Designing a nanobody against a BsuPI domain-containing protein

The target was an intracellular proteinase inhibitor BsuPI domain-containing protein from Bacteroidota.

Target sequence: MLLFSSYTVTAQRGYTEFETEDNMMVMYRWQRATFFKKDSDAVLNLRVTNQNETAVNWTYIVGFYEKGILVYQSEKNQLCFKPGQTRRGGLAGLRFSLEGMKQEDTEKEGFAWDFVTFDVEEVDSCN

Starting nanobody, numbered sequentially rather than by an antibody scheme: DVQLVESGGGLVQPGGSLRLSCAASESNFTLRLVAWYRQGPGEQRELVAVILQSGRTFYADSVKGRFTISRDNAKNMVYLLMSNLRPEDTAVYYCNRLGRGPWGQGTQVTVSS

All structures and binding outcomes here were predicted by computation, and none came from an experiment.

Adding R100L to the starting binder, the first template, was predicted to weaken binding. Arg100 in CDR3 had rested against target Val116 and hydrogen-bonded to Thr117. Leucine cannot make that side-chain bond, which may have mattered in this pose, but the variant could not be placed reliably.

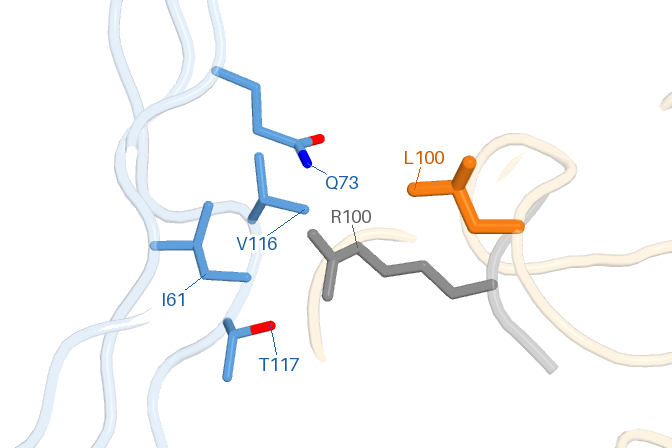
R100L laid onto the template's pose near target Val116 and Thr117, with the old side chain gray, the new one orange and target residues blue. Only one of the repeated predictions is pictured each time, with dashes for its possible hydrogen bonds; the text counts only contacts that most of the models share.

Together, S54D and L98G left predicted affinity about the same, and neither was kept. Ser54 in CDR2 had hydrogen-bonded to target Asp114, whereas aspartate, perhaps repelled by the like charge, found no stable partner. Leu98 in CDR3 had leaned on target Tyr65, which glycine only grazed. The binder shifted, and its Arg32 traded a salt bridge with target Asp22 for bridges with Glu19 and Asp114, possibly offsetting the losses.

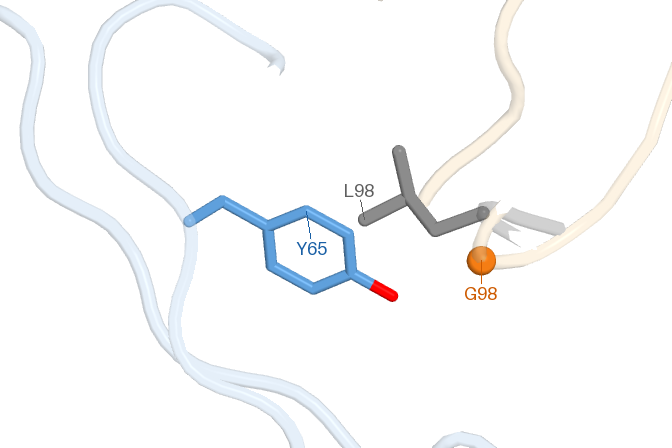
L98G beside target Tyr65, with the old binder laid onto the new pose.

Modelled with the target, the design carrying L52G and Q53R seemed no different as a binder, so the template stayed. In CDR2, glycine gave up Leu52's packing against target Tyr65 and Asp114, while Arg53 replaced glutamine's hydrogen bonds and packing with salt bridges to target Glu19 and Glu21. The pose moved, and the new charge pairing may have balanced the lost contacts.

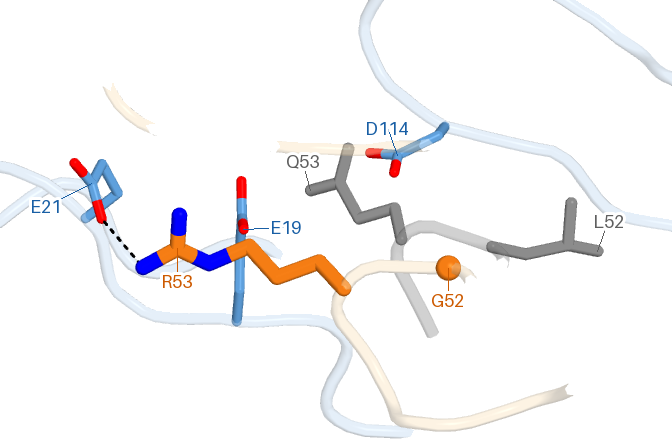
Q53R and L52G near target Glu19, Glu21 and Asp114, with the old binder laid onto the new pose.

Under F58E, the predicted interface became much weaker. Phe58 in CDR2 had lain against target Lys67 and Gly68, and with glutamate no dependable pose emerged. A charge complementary to that lysine was apparently no substitute for a broad ring.

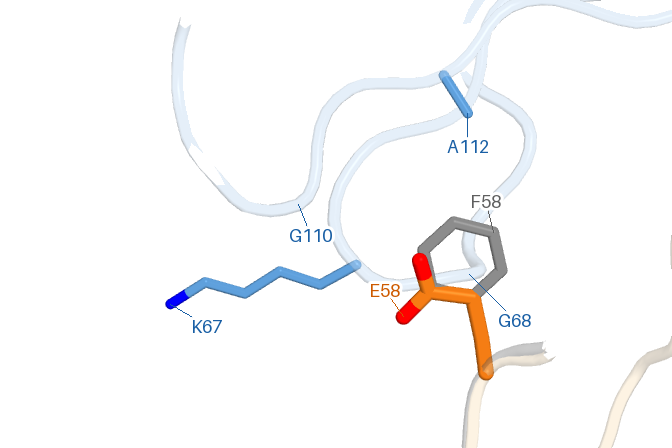
F58E laid onto the template's pose near target Lys67 and Gly68.

There was reason to expect weaker binding from L52N with F58S. These CDR2 changes put small polar groups where the binder had covered target Tyr65, Asp114, Lys67 and Gly68. Lost hydrophobic surface was a plausible cause, although the pose was uncertain and the changes could not be judged separately.

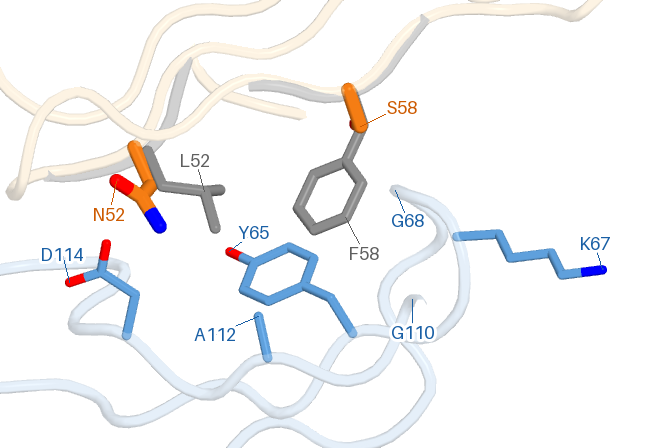
F58S and L52N laid onto the template's pose near target Tyr65, Lys67, Gly68 and Asp114.

Introducing S54G and F58L was expected to loosen binding. Glycine lacked the hydroxyl that Ser54 had offered target Asp114, and leucine lacked the flat face that Phe58 had presented to target Lys67 and Gly68. With no trustworthy pose, either loss could have been responsible.

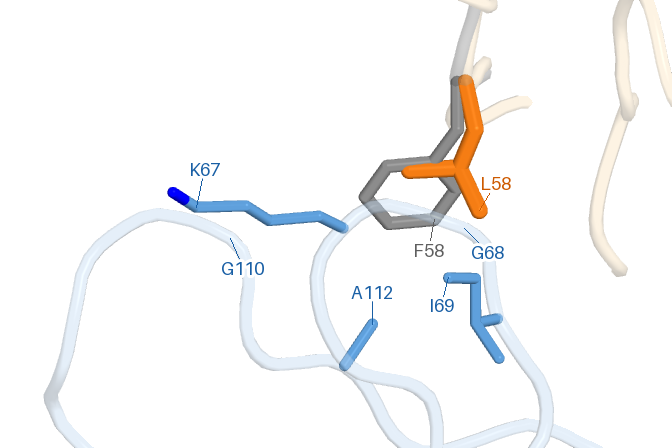
F58L laid onto the template's pose near target Lys67, Gly68 and Ile69.

Within the binder, L33I and L98F lowered predicted affinity. Leu33 in CDR1 had touched target Val116, and Leu98 had touched target Tyr65. Both replacements were still hydrophobic, so shape or bulk may have been the difficulty, but the model did not settle on a complex.

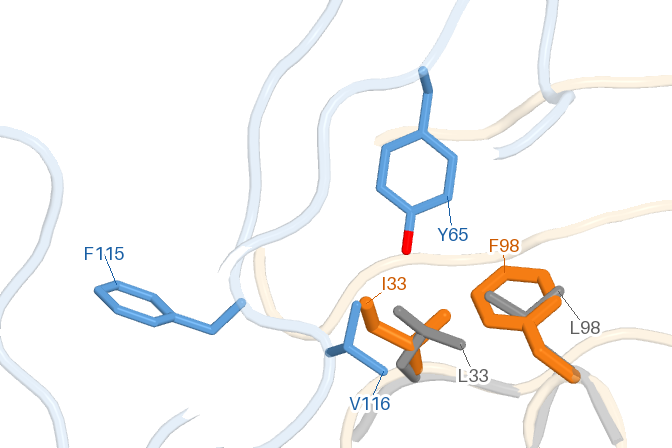
L33I and L98F laid onto the template's pose near target Tyr65, Phe115 and Val116.

The design with T30K and L98G appeared in the model to be a stronger binder, and became the template. Thr30 in CDR1 had lacked a lasting contact, whereas lysine formed a salt bridge with target Glu21. Gly98 exchanged packing against target Tyr65 for a backbone-to-backbone hydrogen bond with Leu70, perhaps because losing the side chain let the main chains approach.

The pose shifted, and binder Arg32 again engaged target Glu19 and Asp114. Both designs containing L98G showed this rearrangement, suggesting that glycine permitted it, but the predicted gain belonged to the pair of changes.

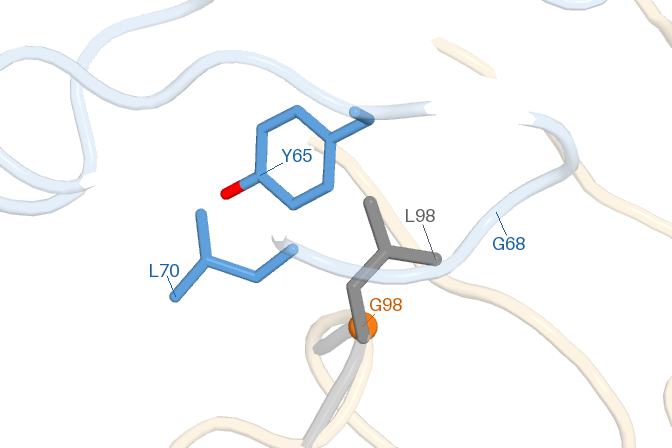
L98G near target Tyr65, Gly68 and Leu70, with the old binder laid onto the new pose.

With R32K, the computed interface became far weaker. Arg32 in CDR1 had bridged target Glu19 and Asp114 and hydrogen-bonded to the Phe115 backbone. Lysine paired with target Glu21 instead and lay against Phe115 and Phe118. Charge alone seemed insufficient, probably because arginine's broad guanidinium group can hold several partners at once.

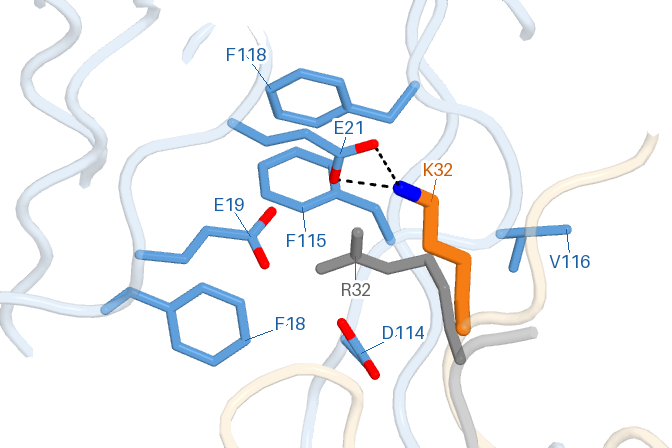
R32K among target Glu19, Glu21, Asp114 and Phe115.

F58Y with R100L gave reason to expect stronger binding, and both were carried forward. Tyr58 kept phenylalanine's contacts with target Lys67, Glu109 and Gly110. Leu100 kept arginine's packing against target Leu70 and Val116 but lost its hydrogen bond to Gln73, so the contacts did not readily explain the gain. R100L had been unfavorable in the starting pose; the shifted pose may have suited leucine better, or tyrosine may have supplied the benefit.

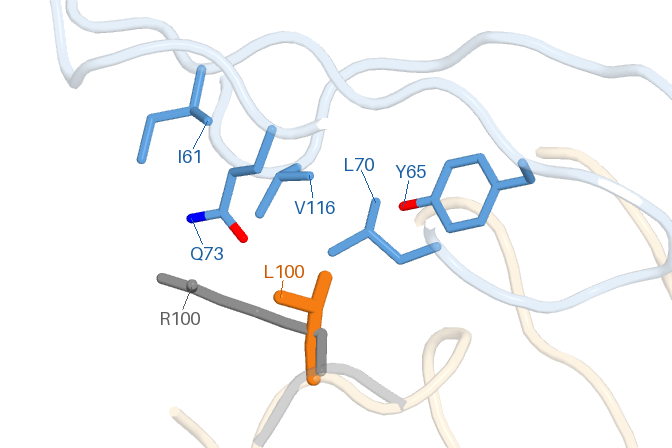
R100L near target Leu70, Gln73 and Val116.

Adding L52Y was predicted to make little difference, and it was not kept. Tyrosine preserved leucine's contact with target Ala112 and added a hydrogen bond to the Gly110 backbone, while binder Arg56 gained one to the backbone of target Glu109. Such bonds may barely repay the cost of displacing water.

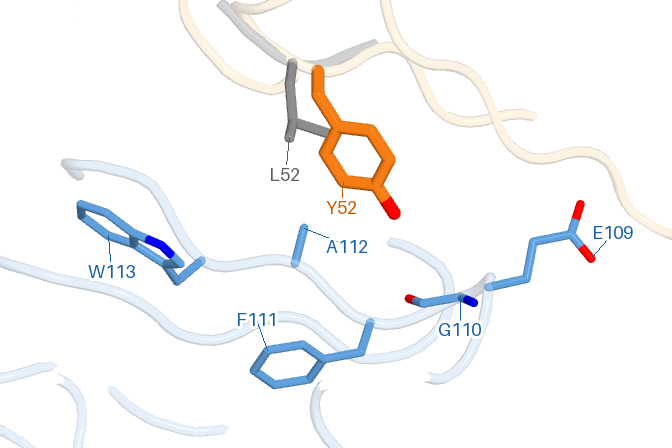
L52Y near target Glu109, Gly110 and Ala112.

The R56A change in CDR2 did not appreciably alter predicted affinity, and the template retained arginine. Alanine lost the hydrogen bond to the backbone of target Phe111 and made no stable contact in its place, suggesting that this bond contributed little.

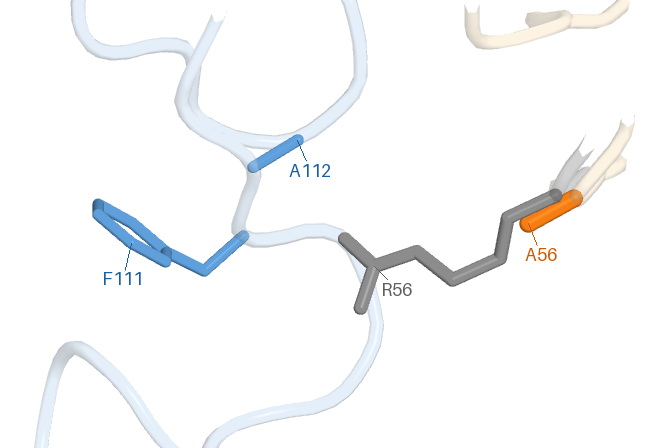
R56A beside target Phe111 and Ala112.

The modelled R32I variant seemed a much weaker binder. Isoleucine sat against target Phe115 and Thr117 but could not reproduce arginine's salt bridges to Glu19 and Asp114. Extra packing by binder Leu33 and Leu47 apparently could not make up for them.

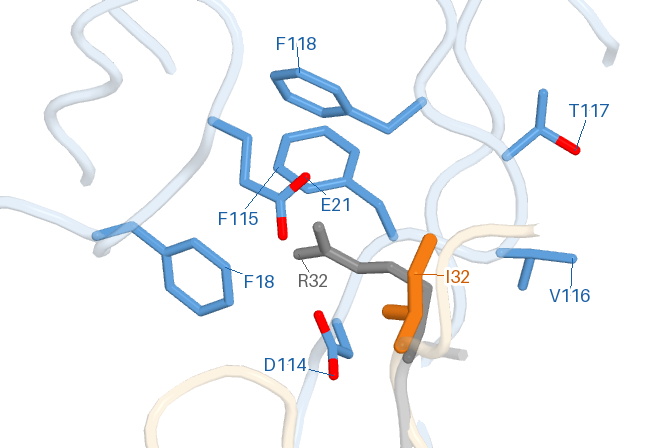
R32I near target Asp114, Phe115 and Thr117.

Under K30R, the predicted interface grew stronger, and this design became the template. Lys30 had paired with target Glu21 and Asp22, whereas arginine paired only with Glu21. The contacts therefore did not account for the improvement.

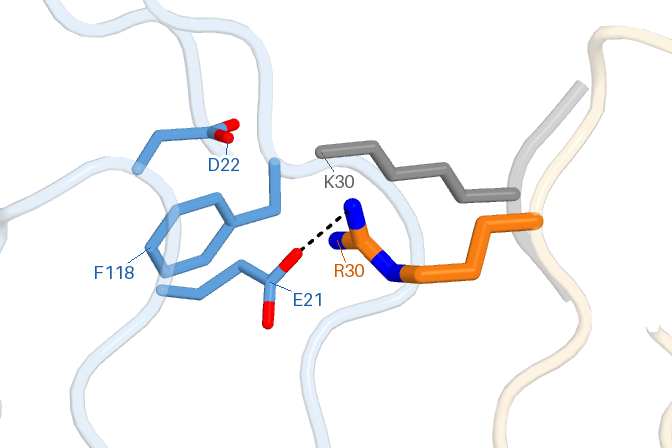
K30R near target Glu21, Asp22 and Phe118.

Weaker binding was to be expected from A35G with L100Q. Gly35 in CDR1 lost alanine's faint contact with target Gly68, and binder Tyr37 came away from target Ile69, although binder Arg30 gained a bridge to target Asp22. Gln100 still lay against target Leu70 and Val116. A polar amide may have suited that hydrophobic patch poorly, or glycine may have loosened the binder locally.

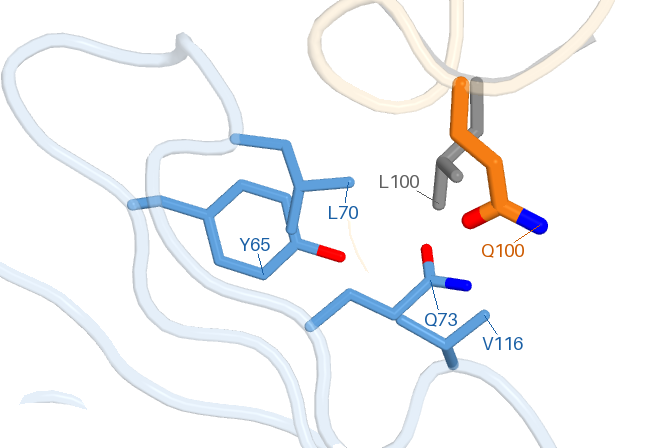
L100Q near target Leu70, Gln73 and Val116.

Adding Q53K was predicted to tighten binding, and it joined the template. Gln53 in CDR2 had only brushed target Phe18, Glu19 and Asp114, whereas lysine formed salt bridges with Glu19 and Glu21. Binder Arg30 also picked up target Asp22. This acidic patch seemed to welcome more positive charge, consistent with the earlier bridges from Q53R, where the accompanying L52G may have masked a benefit.

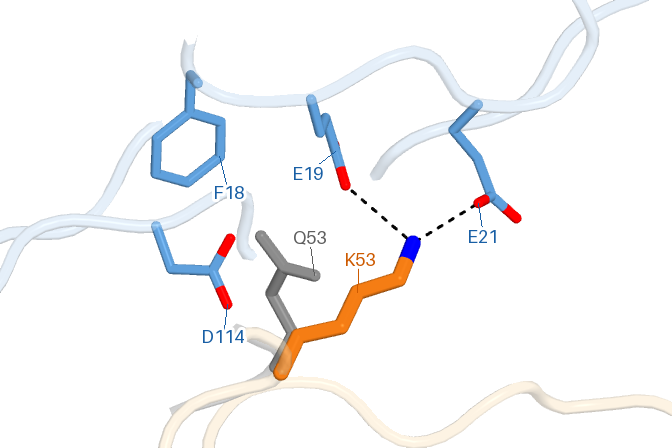
Q53K near target Phe18, Glu19, Glu21 and Asp114.

Within CDR3, R97G sharply decreased predicted affinity. Arg97 had hydrogen-bonded to the backbone of target Val116, while glycine merely skimmed target Tyr65. Losing that bond, and perhaps making the loop too flexible beside binder Gly98, could explain the drop.

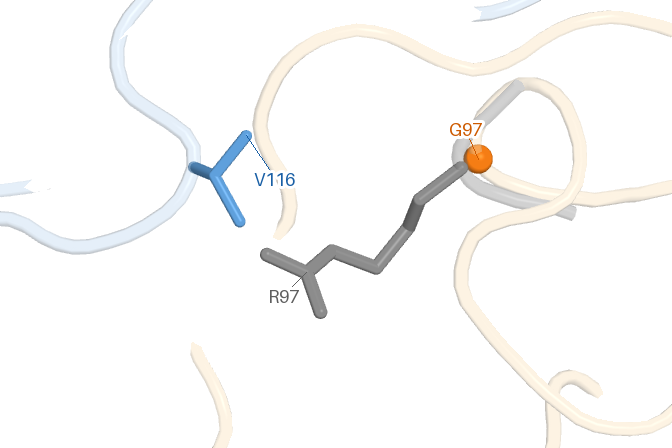
R97G beside target Val116.

Modelled with the target, the design combining R32I and R56M looked far weaker and had no reliable pose. It removed Arg32's bridges to target Glu19 and Asp114 and Arg56's bond to target Phe111. Since R32I alone had been very costly and R56A about neutral, position 32 was the likelier cause.

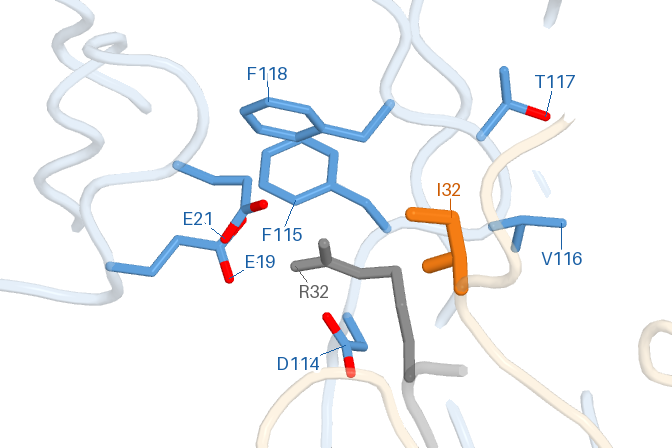
R32I laid onto the template's pose near target Glu19, Asp114 and Phe115.

Under R97V, the computed interface became weaker. Valine packed against target Tyr65 but lost arginine's bond to the Val116 backbone, and binder Leu100 also lost touch with that residue. As with glycine, the result suggested a need for arginine's reach and hydrogen bonding.

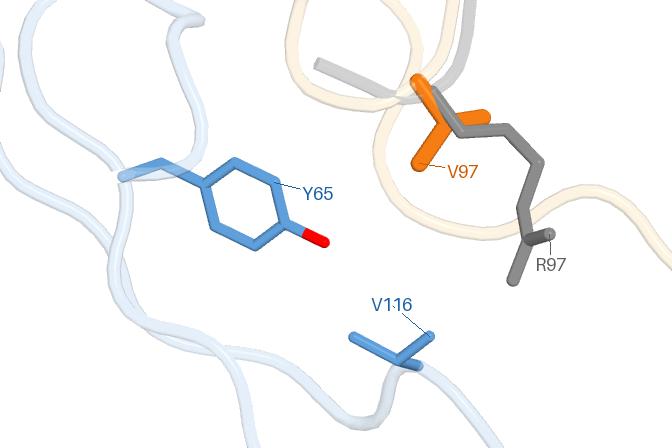
R97V near target Tyr65 and Val116.

The best design overall carried T30R, Q53K, F58Y, L98G and R100L. It was predicted to bind far better than the starting nanobody, with a confidently modelled interface.

Final sequence: DVQLVESGGGLVQPGGSLRLSCAASESNFRLRLVAWYRQGPGEQRELVAVILKSGRTYYADSVKGRFTISRDNAKNMVYLLMSNLRPEDTAVYYCNRGGLGPWGQGTQVTVSS

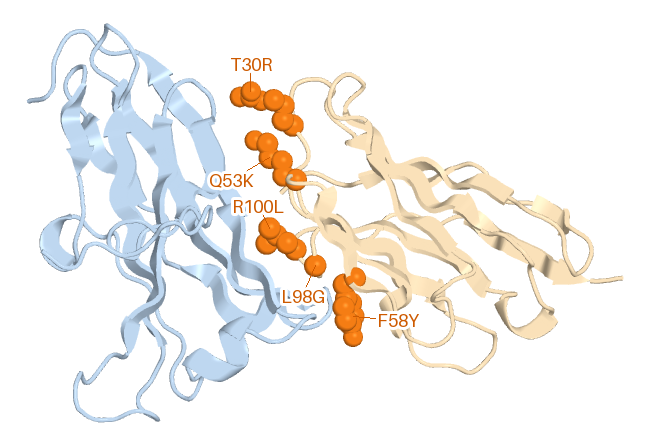
The whole final complex, with the target pale blue, the binder pale orange and side chains that differ from the start as orange spheres.

The predictions favored a binder that met the target's acidic Glu19, Glu21, Asp22 and Asp114 with positive side chains: arginine at 30, lysine at 53 and, above all, arginine at 32. In CDR3, they favored Arg97 bonding to the backbone of target Val116, Gly98 lying against the backbone of target Leu70, and a hydrophobic Leu100 covering both target residues. Binder position 58 appeared to need an aromatic ring against the target loop around Lys67. The support for Gly98, Leu100 and Tyr58 came from paired changes, so their individual contributions remained uncertain.

The predictions argued against replacing binder Arg32, even with lysine, shortening Arg97 or removing the ring at 58. They were indifferent to tyrosine at 52 and alanine at 56, where gaining or losing a hydrogen bond made little difference to expected binding.